User: Which surface of this DUF3024 domain-containing protein from Paenibacillus does my nanobody cover?

Target: MDDFTKKRIQKIMDHYTENAVPEHVKSQMKISYKIRGNHVTLIEERQAFQSDKWVQLPVAQFRMDEKVWKVYWQDSKGKWYYIDDIDPNEDFETQLKIVDEGHNGMFWG

Starting nanobody: EVQLVESGGGLVQPGGSLRLSCTASGMKSRIETMGWYRQAPGNQRELAATINFDGRTNYADSVKGRFTISRDKNTVYLQMNSLKPEDTAVYYCHLTLLRRDGSLSSYWGQGTQVTVSS

The two are predicted to dock like this:
């Protein structure tokens, strides 16, 4: 993606991840993201049970394809699949909202 | 709303096997723990097996080596081998969610009957 679009996505995701959980929760759980090429990966990080290690749990991946954002879901083996019942959309924030709301438990399971 | 759909119960002879499954839907927060509790007539509900979000398992001593819990995303499975009459109970799927405010919420399935009898 071009530098202008990347900077806009970074601003959206910085705001989203900073405000995803209350400050007192951030020692247990945080939301982060990674951008690689045309892919934006939303990640949940949680402290492992009875451990000081942090576990990264991919939530969703947004892929830009010809000016539209497609939403991908990761299976238990780590493979990403396009989600047919979420229409591609030019508006990244619309796609982020769908994922944030869980899509019937698909993303937060 | 959060829903738990259980299946796999039934009648089996001692030494037999059953596989329970439970699928969760409607969550808006991350699964912390999924598992199975069981309740025999006249007894309190007790833990049988649980699996945490990081894959760690916990088993009651009475089922260790015979039961195996596993999870694939929103679905948890309990493989029950070498079943004994003492395993006769209603088995309840249990789900805990870690909400974004740091609180835990708890949900129970309707229960599925497992009967081990000759």
């Amino acid at each position: 993606m071009d530098d202008f679009t990347k900077k806009r996505i970074q601003k959206i995701m910085d705001h989203y991840t900073e405000n995803a959980v209350p400050e007192h929760v951030k020692s247990q759980m945080k939301i982060s993201y990674k951008i690689r090429g045309n892919h934006v990966t939303l990640i949940e990080e949680r402290q492992a049970f009875q451990s000081d290690k942090w576990v990264q749990l991919p939530v969703a991946q947004f892929r830009m394809d010809e000016k539209v954002w497609k939403v991908y879901w990761q299976d238990s083996k780590g493979k990403w699949y396009y989600i047919d019942d979420i229409d591609p959309n030019e508006d990244f924030e619309t796609q982020l909202k769908i994922v944030d709301e869980g899509h019937n438990g698909m993303f937060w399971g | 709303e959060v829903q738990l759909v259980e299946s796999g119960g039934g009648l089996v002879q001692p030494g037999g096997s059953l596989r329970l499954s439970c699928t969760a839907s409607g969550m808006k927060s991350r699964i912390e723990t999924m598992g199975w509790y069981r309740q025999a007539p006249g007894n309190q509900r007790e833990l049988a097996a649980t699996i945490n979000f990081d894959g760690r398992t916990n088993y009651a001593d009475s089922v260790k080596g015979r039961f195996t819990i596993s999870r694939d995303k929103n679905t948890v499975y309990l493989q029950m081998n070498s079943l004994k009459p003492e395993d006769t109970a209603v088995y309840y799927c249990h789900l805990t969610l870690l909400r974004r405010d740091g609180s835990l919420s708890s949900y129970w399935g309707q229960g599925t009957q497992v009967t081990v009898s000759s």

Advisor: It covers strand residues around the target's Arg46 and Leu57, the tail from Asn104 to Gly109, and helical patches at His24 and Asp100. Numbering runs sequentially along each chain, without an antibody scheme. All structures and outcomes here are computed, not measured.

User: The binder's CDR3 Arg99 only grazes target Met29. Is R99A neutral for binding?

Advisor: No, it's predicted to be detrimental. Alanine still grazes Met29, but backbone hydrogen bonds to target His24 and Arg46 disappear as others form. Arginine may support the loop's shape.

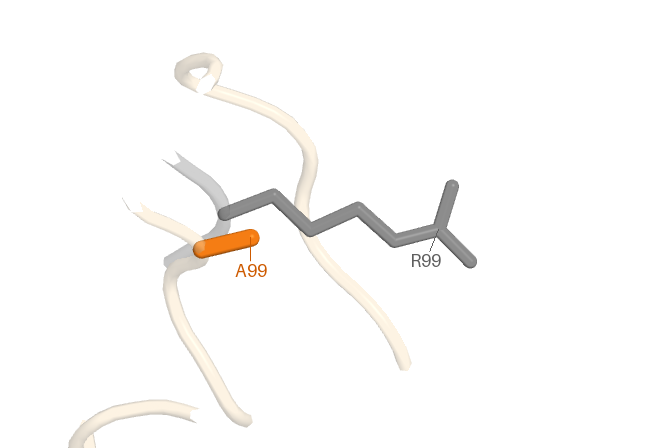
R99A, with no target residue near enough to draw; close-ups show old side chains gray, new ones orange and target residues blue. In every panel, a dashed line is a polar contact in that particular model; some don't hold up in repeat predictions, and the text doesn't count them.

User: In CDR3, Leu98 rests against target Met29 and Arg46, while Arg100 touches target Met29 and Trp108 and salt-bridges target Asp100. True or false: L98I/R100W changes binding very little.

Advisor: False; predicted binding deteriorates sharply, and no reliable pose emerges. Losing the salt bridge could be responsible, but the pair doesn't isolate either edit.

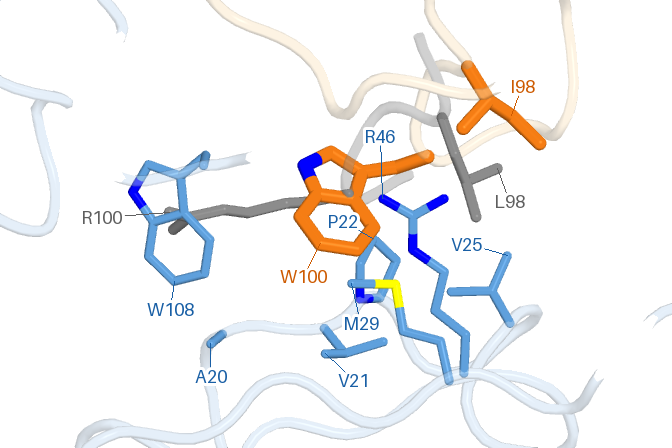
L98I/R100W beside target Met29, Arg46 and Trp108.

User: The binder's Gly102 skims target Val25 and Gln28, and Arg99 skims Met29. What happens with R99M/G102F?

Advisor: Predicted binding decreases. Phe102 lies against all three, but Met99 makes no lasting contact, and hydrogen bonds to target His24, Arg46 and Asp100 vanish. Either edit might distort CDR3.

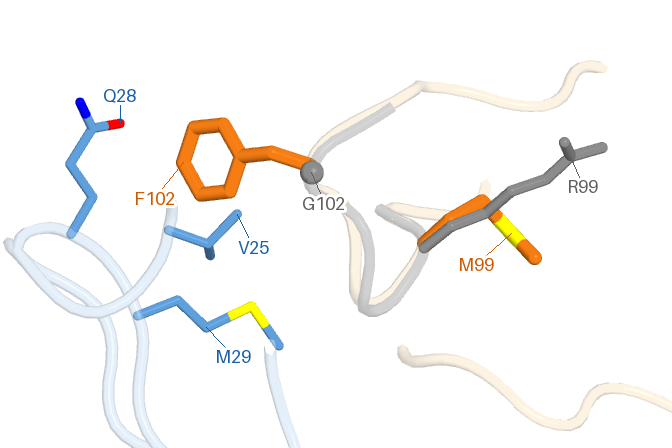
R99M/G102F with target Val25, Gln28 and Met29.

User: Would L98F alone, replacing the leucine against target Met29 and Arg46, disrupt binding?

Advisor: No, it enhances predicted binding, giving the best design so far. Phe98 keeps both contacts and adds target Val25 and Gln28. The binder's Ile31 also trades its backbone hydrogen bond with Arg46 for one with target Trp108. Either change could contribute.

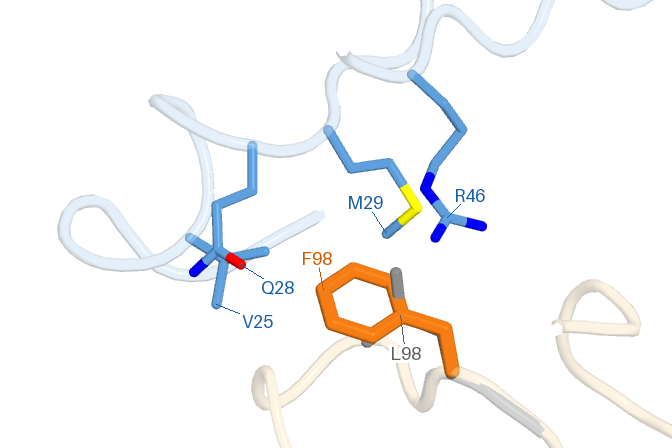
L98F with target Val25, Gln28, Met29 and Arg46.

User: With Phe98 kept, Arg100 touches target Val21, Met29 and Trp108 and bonds to Asp100. Does R100W hold the target more firmly?

Advisor: No, far less firmly in the prediction, with no convincing pose. Tryptophan offers nonpolar surface but cannot replace the charge pairing with target Asp100.

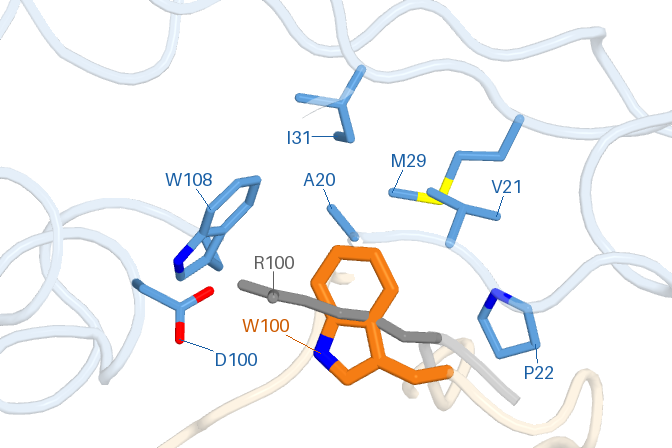
R100W near target Val21, Asp100 and Trp108.

User: The backbone of CDR3 Asp101 hydrogen-bonds to target His24. How does D101I stack up against the best design so far?

Advisor: Far behind in predicted binding, without a dependable pose. A backbone contact doesn't explain that; perhaps aspartate supports a turn that branched isoleucine disfavors.

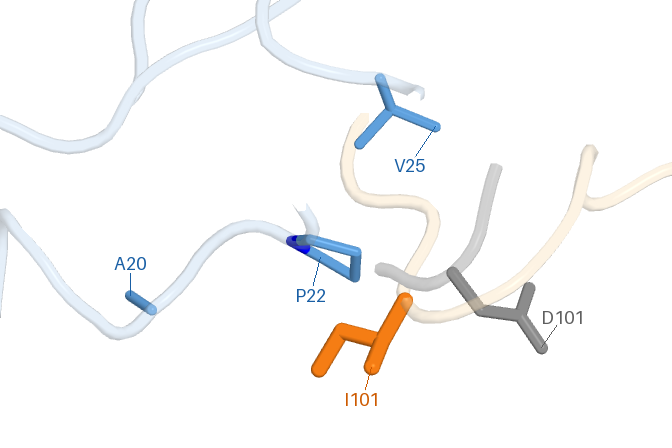
D101I near target Ala20, Pro22 and Val25.

User: CDR1 Glu32 salt-bridges target Arg46, and CDR2 Phe53 leans on that same arginine. Is E32D/F53W neutral?

Advisor: No, it's predicted to be beneficial, and both edits join Phe98 in the best design so far. Asp32 keeps the bridge, while Trp53 extends over target Val55 and Leu57, though Phe98 leaves Val25. The larger ring plausibly suits those nonpolar residues, but neither edit is tested alone.

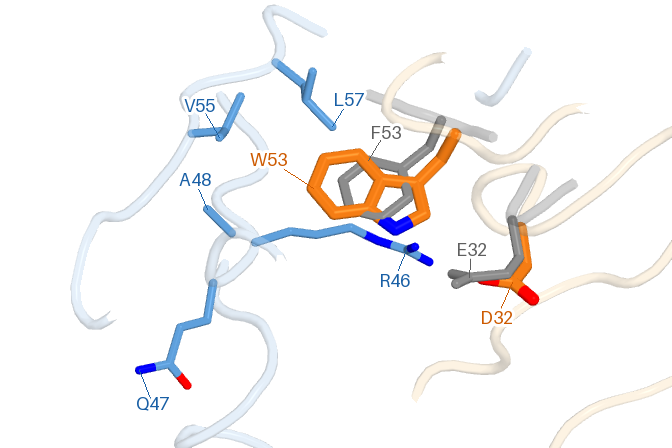
E32D/F53W with target Arg46, Val55 and Leu57.

User: In CDR1, Gly26 makes backbone bonds with target Asn104, while Ile31 bonds to target Trp108 and touches Gly109. True or false: G26D/I31L changes binding very little.

Advisor: False; modelled binding deteriorates greatly. The pose shifts, neither new residue holds a contact, and the binder's Arg30 loses hydrogen bonds to target Leu57 and Gly109. Either edit may spoil CDR1's fit against the tail.

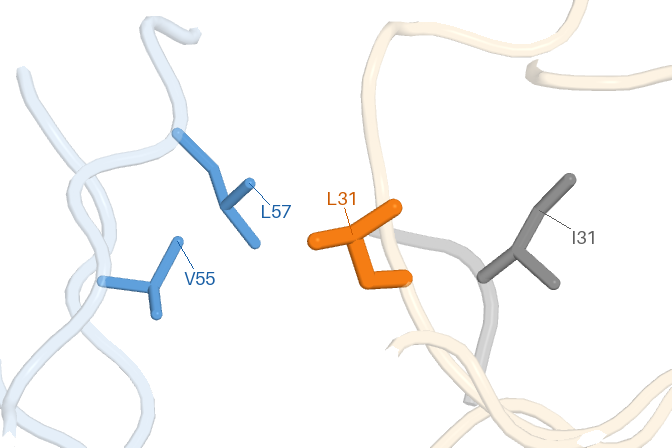
I31L near target Val55 and Leu57, with the old binder overlaid on the new pose.

User: The binder's Phe98 now contacts target Gln28, Met29 and Arg46. What happens with F98Q?

Advisor: Predicted binding stays put, and Phe98 is retained. Glutamine keeps Met29 and Arg46, and framework Arg71 regains a hydrogen bond to target Gly109. A ring seems unnecessary here, though leucine touches the same pair, so these contacts don't explain phenylalanine's earlier gain.

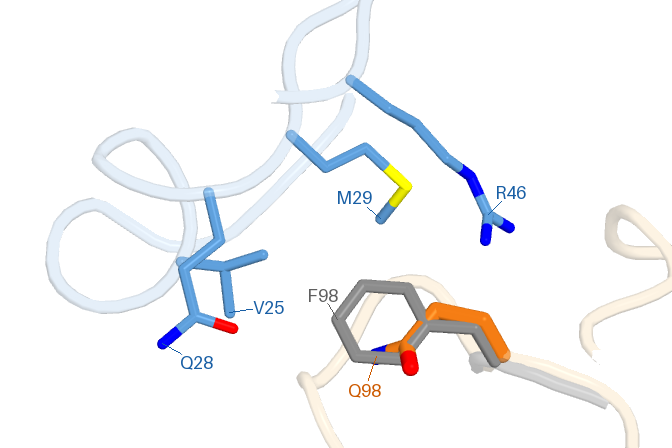
F98Q with target Gln28, Met29 and Arg46.

User: Would G26R/D101Y disrupt binding? The binder's Gly26 and Asp101 bond through their backbones to target Asn104 and His24, respectively.

Advisor: Yes, predicted binding is severely disrupted, leaving no credible pose. Bulky replacements may not fit such close backbone approaches, though the blame can't be divided.

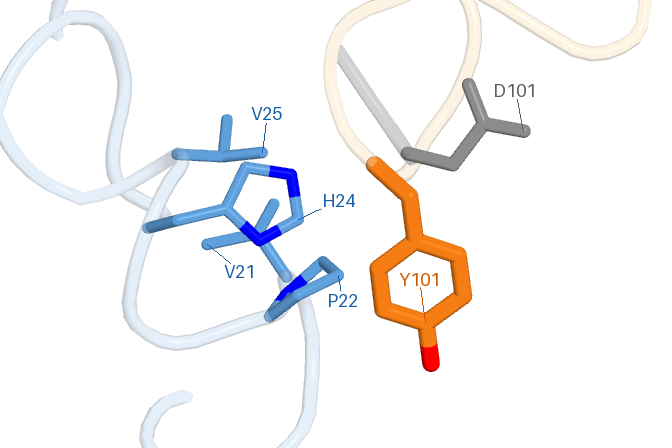
D101Y near target Pro22 and His24, with the variant overlaid on the earlier pose.

User: CDR1 Arg30 salt-bridges target Glu44, touches Leu57 and Trp108, and bonds to the Leu57 and Gly109 backbones. CDR2 Asp54 brushes target Phe49. Does R30S/D54Y bind more firmly?

Advisor: No, it's expected to bind much less firmly. Ser30 manages only a hydrogen bond to Glu44, Tyr54 still just brushes Phe49, and the binder's Asp32 loses its salt bridge. Losing arginine's reach and charge is the likelier cause, though it isn't isolated.

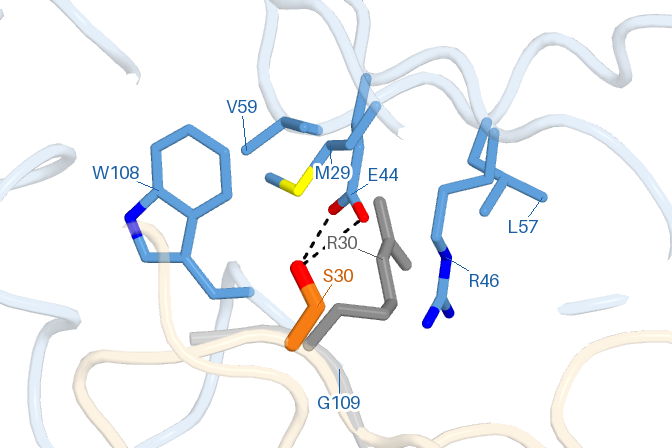
R30S with target Glu44, Leu57, Trp108 and Gly109.

User: The binder's Arg100 still pairs with target Asp100 and touches Val21, Met29 and Trp108. How does R100L stack up?

Advisor: Far behind the best design so far, with no trustworthy predicted pose. Leucine is much smaller than tryptophan, suggesting that missing charge matters more than excess bulk.

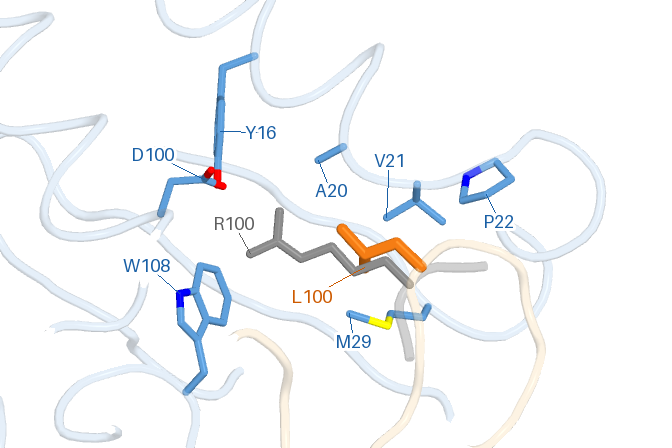
R100L near target Val21, Asp100 and Trp108.

User: With Asp32 and Trp53 now present, is R100W neutral? It removes those same arginine contacts.

Advisor: No, it's again predicted to be highly detrimental, without a settled pose. Gains elsewhere apparently cannot cover for the salt bridge.

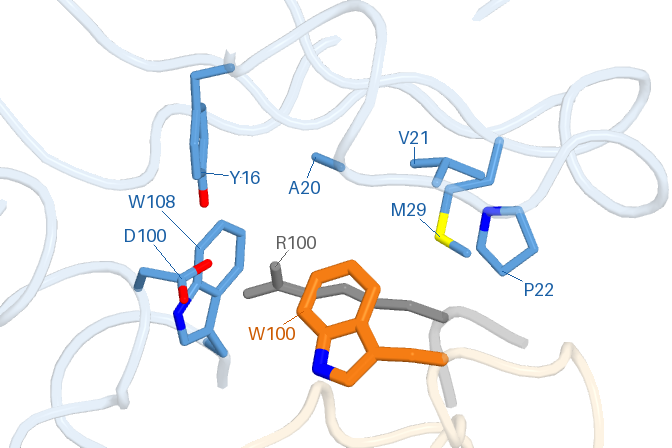
R100W near target Tyr16, Asp100 and Trp108.

User: True or false: R30Y, replacing the binder arginine that links target Glu44, Leu57, Trp108 and Gly109, changes binding very little.

Advisor: False; computed binding deteriorates steeply. Tyr30 touches Leu57 and hydrogen-bonds to target Arg46 and Pro58, but the Glu44 bridge goes, as do CDR1's contacts with target Asn104 and Gly105. Size alone seems a poor substitute for charge.

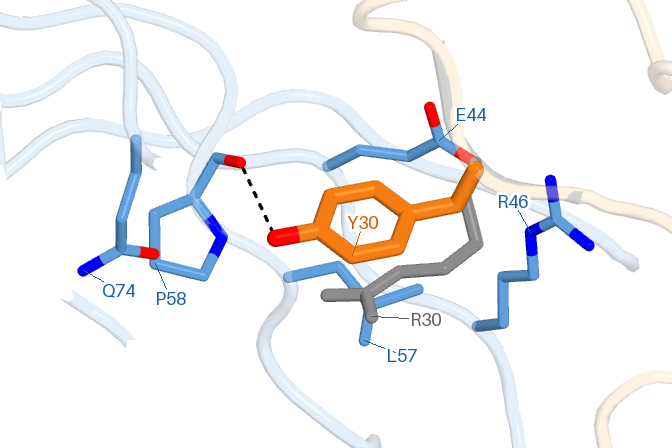
R30Y with target Glu44, Leu57 and Pro58, the old binder overlaid on the new pose.

User: CDR1 Met27 sits against target Gly105. What happens with M27H?

Advisor: Predicted binding increases, making this the best design so far. His27 hydrogen-bonds to Gly105 through both backbone and side chain and touches target Trp108, while the binder's Lys28 meets target Glu101. A polar ring probably suits this exposed backbone, outweighing the loss of Asp32's salt bridge and Phe98's contacts with target Gln28 and Met29.

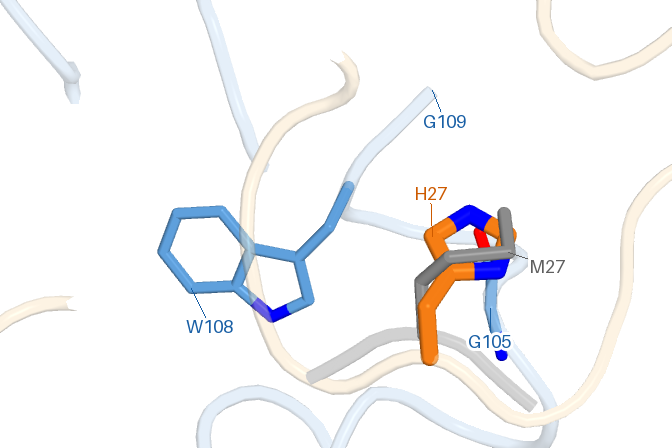
M27H with target Gly105, Trp108 and Gly109.

User: With His27 kept, would S29L disrupt binding? This CDR1 serine makes only glancing contact with target Trp108.

Advisor: Yes, modelled binding is badly disrupted, and the pose becomes uncertain. So light a contact explains little; leucine may crowd the tail or reshape CDR1.

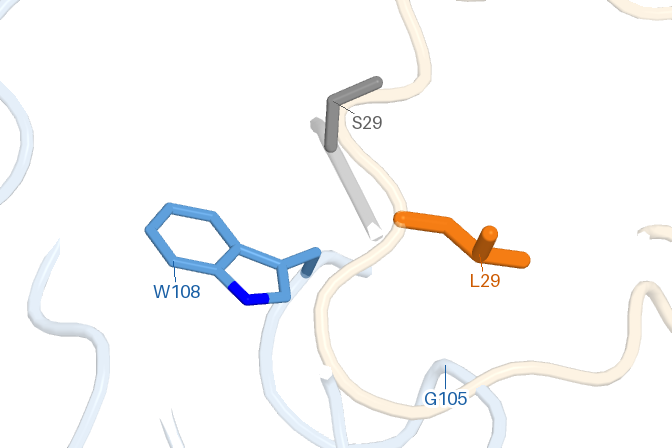
S29L near target Gly105 and Trp108, with the variant overlaid on the earlier pose.

User: The binder's Arg100 now bonds to target Asp100's side chain and backbone and touches Trp108. Does R100I bind more firmly?

Advisor: No, far less firmly, according to the prediction. Isoleucine touches only target Pro22 and, like leucine and tryptophan, has no charge to offer Asp100.

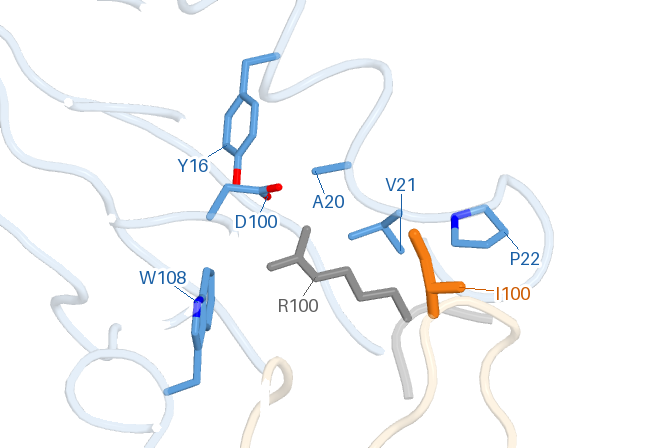
R100I with target Pro22, Asp100 and Trp108.

User: Which design is best overall, and what does this target want?

Advisor: M27H/E32D/F53W/L98F, which is predicted to bind far better than the start, with a confidently modelled interface.

Its sequence: EVQLVESGGGLVQPGGSLRLSCTASGHKSRIDTMGWYRQAPGNQRELAATINWDGRTNYADSVKGRFTISRDKNTVYLQMNSLKPEDTAVYYCHLTLFRRDGSLSSYWGQGTQVTVSS

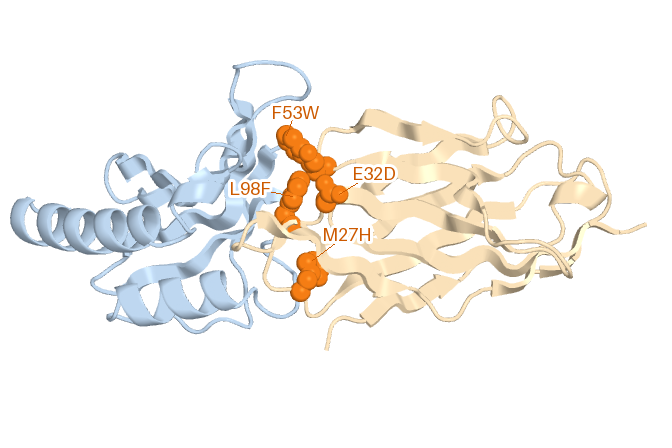
The whole final complex, target pale blue and binder pale orange, with side chains that differ from the start as orange spheres.

The predictions favor long, positively charged side chains at binder positions 30 and 100, where arginines pair with target Glu44 and Asp100. They also favor a close fit of CDR1 along the target's tail, with hydrogen-bonding histidine at 27, small serine at 29, and Gly26 and Ile31 retained, although those two are only changed alongside other edits.

Around target Arg46, they favor binder Trp53, introduced with Asp32, reaching to target Val55 and Leu57. Binder position 98 accepts phenylalanine or glutamine about equally.

Avoid uncharged replacements for either anchoring arginine and extra bulk at binder position 29. Be wary of changing the binder's Arg99 or Asp101, whose side chains seem to matter despite making little direct contact.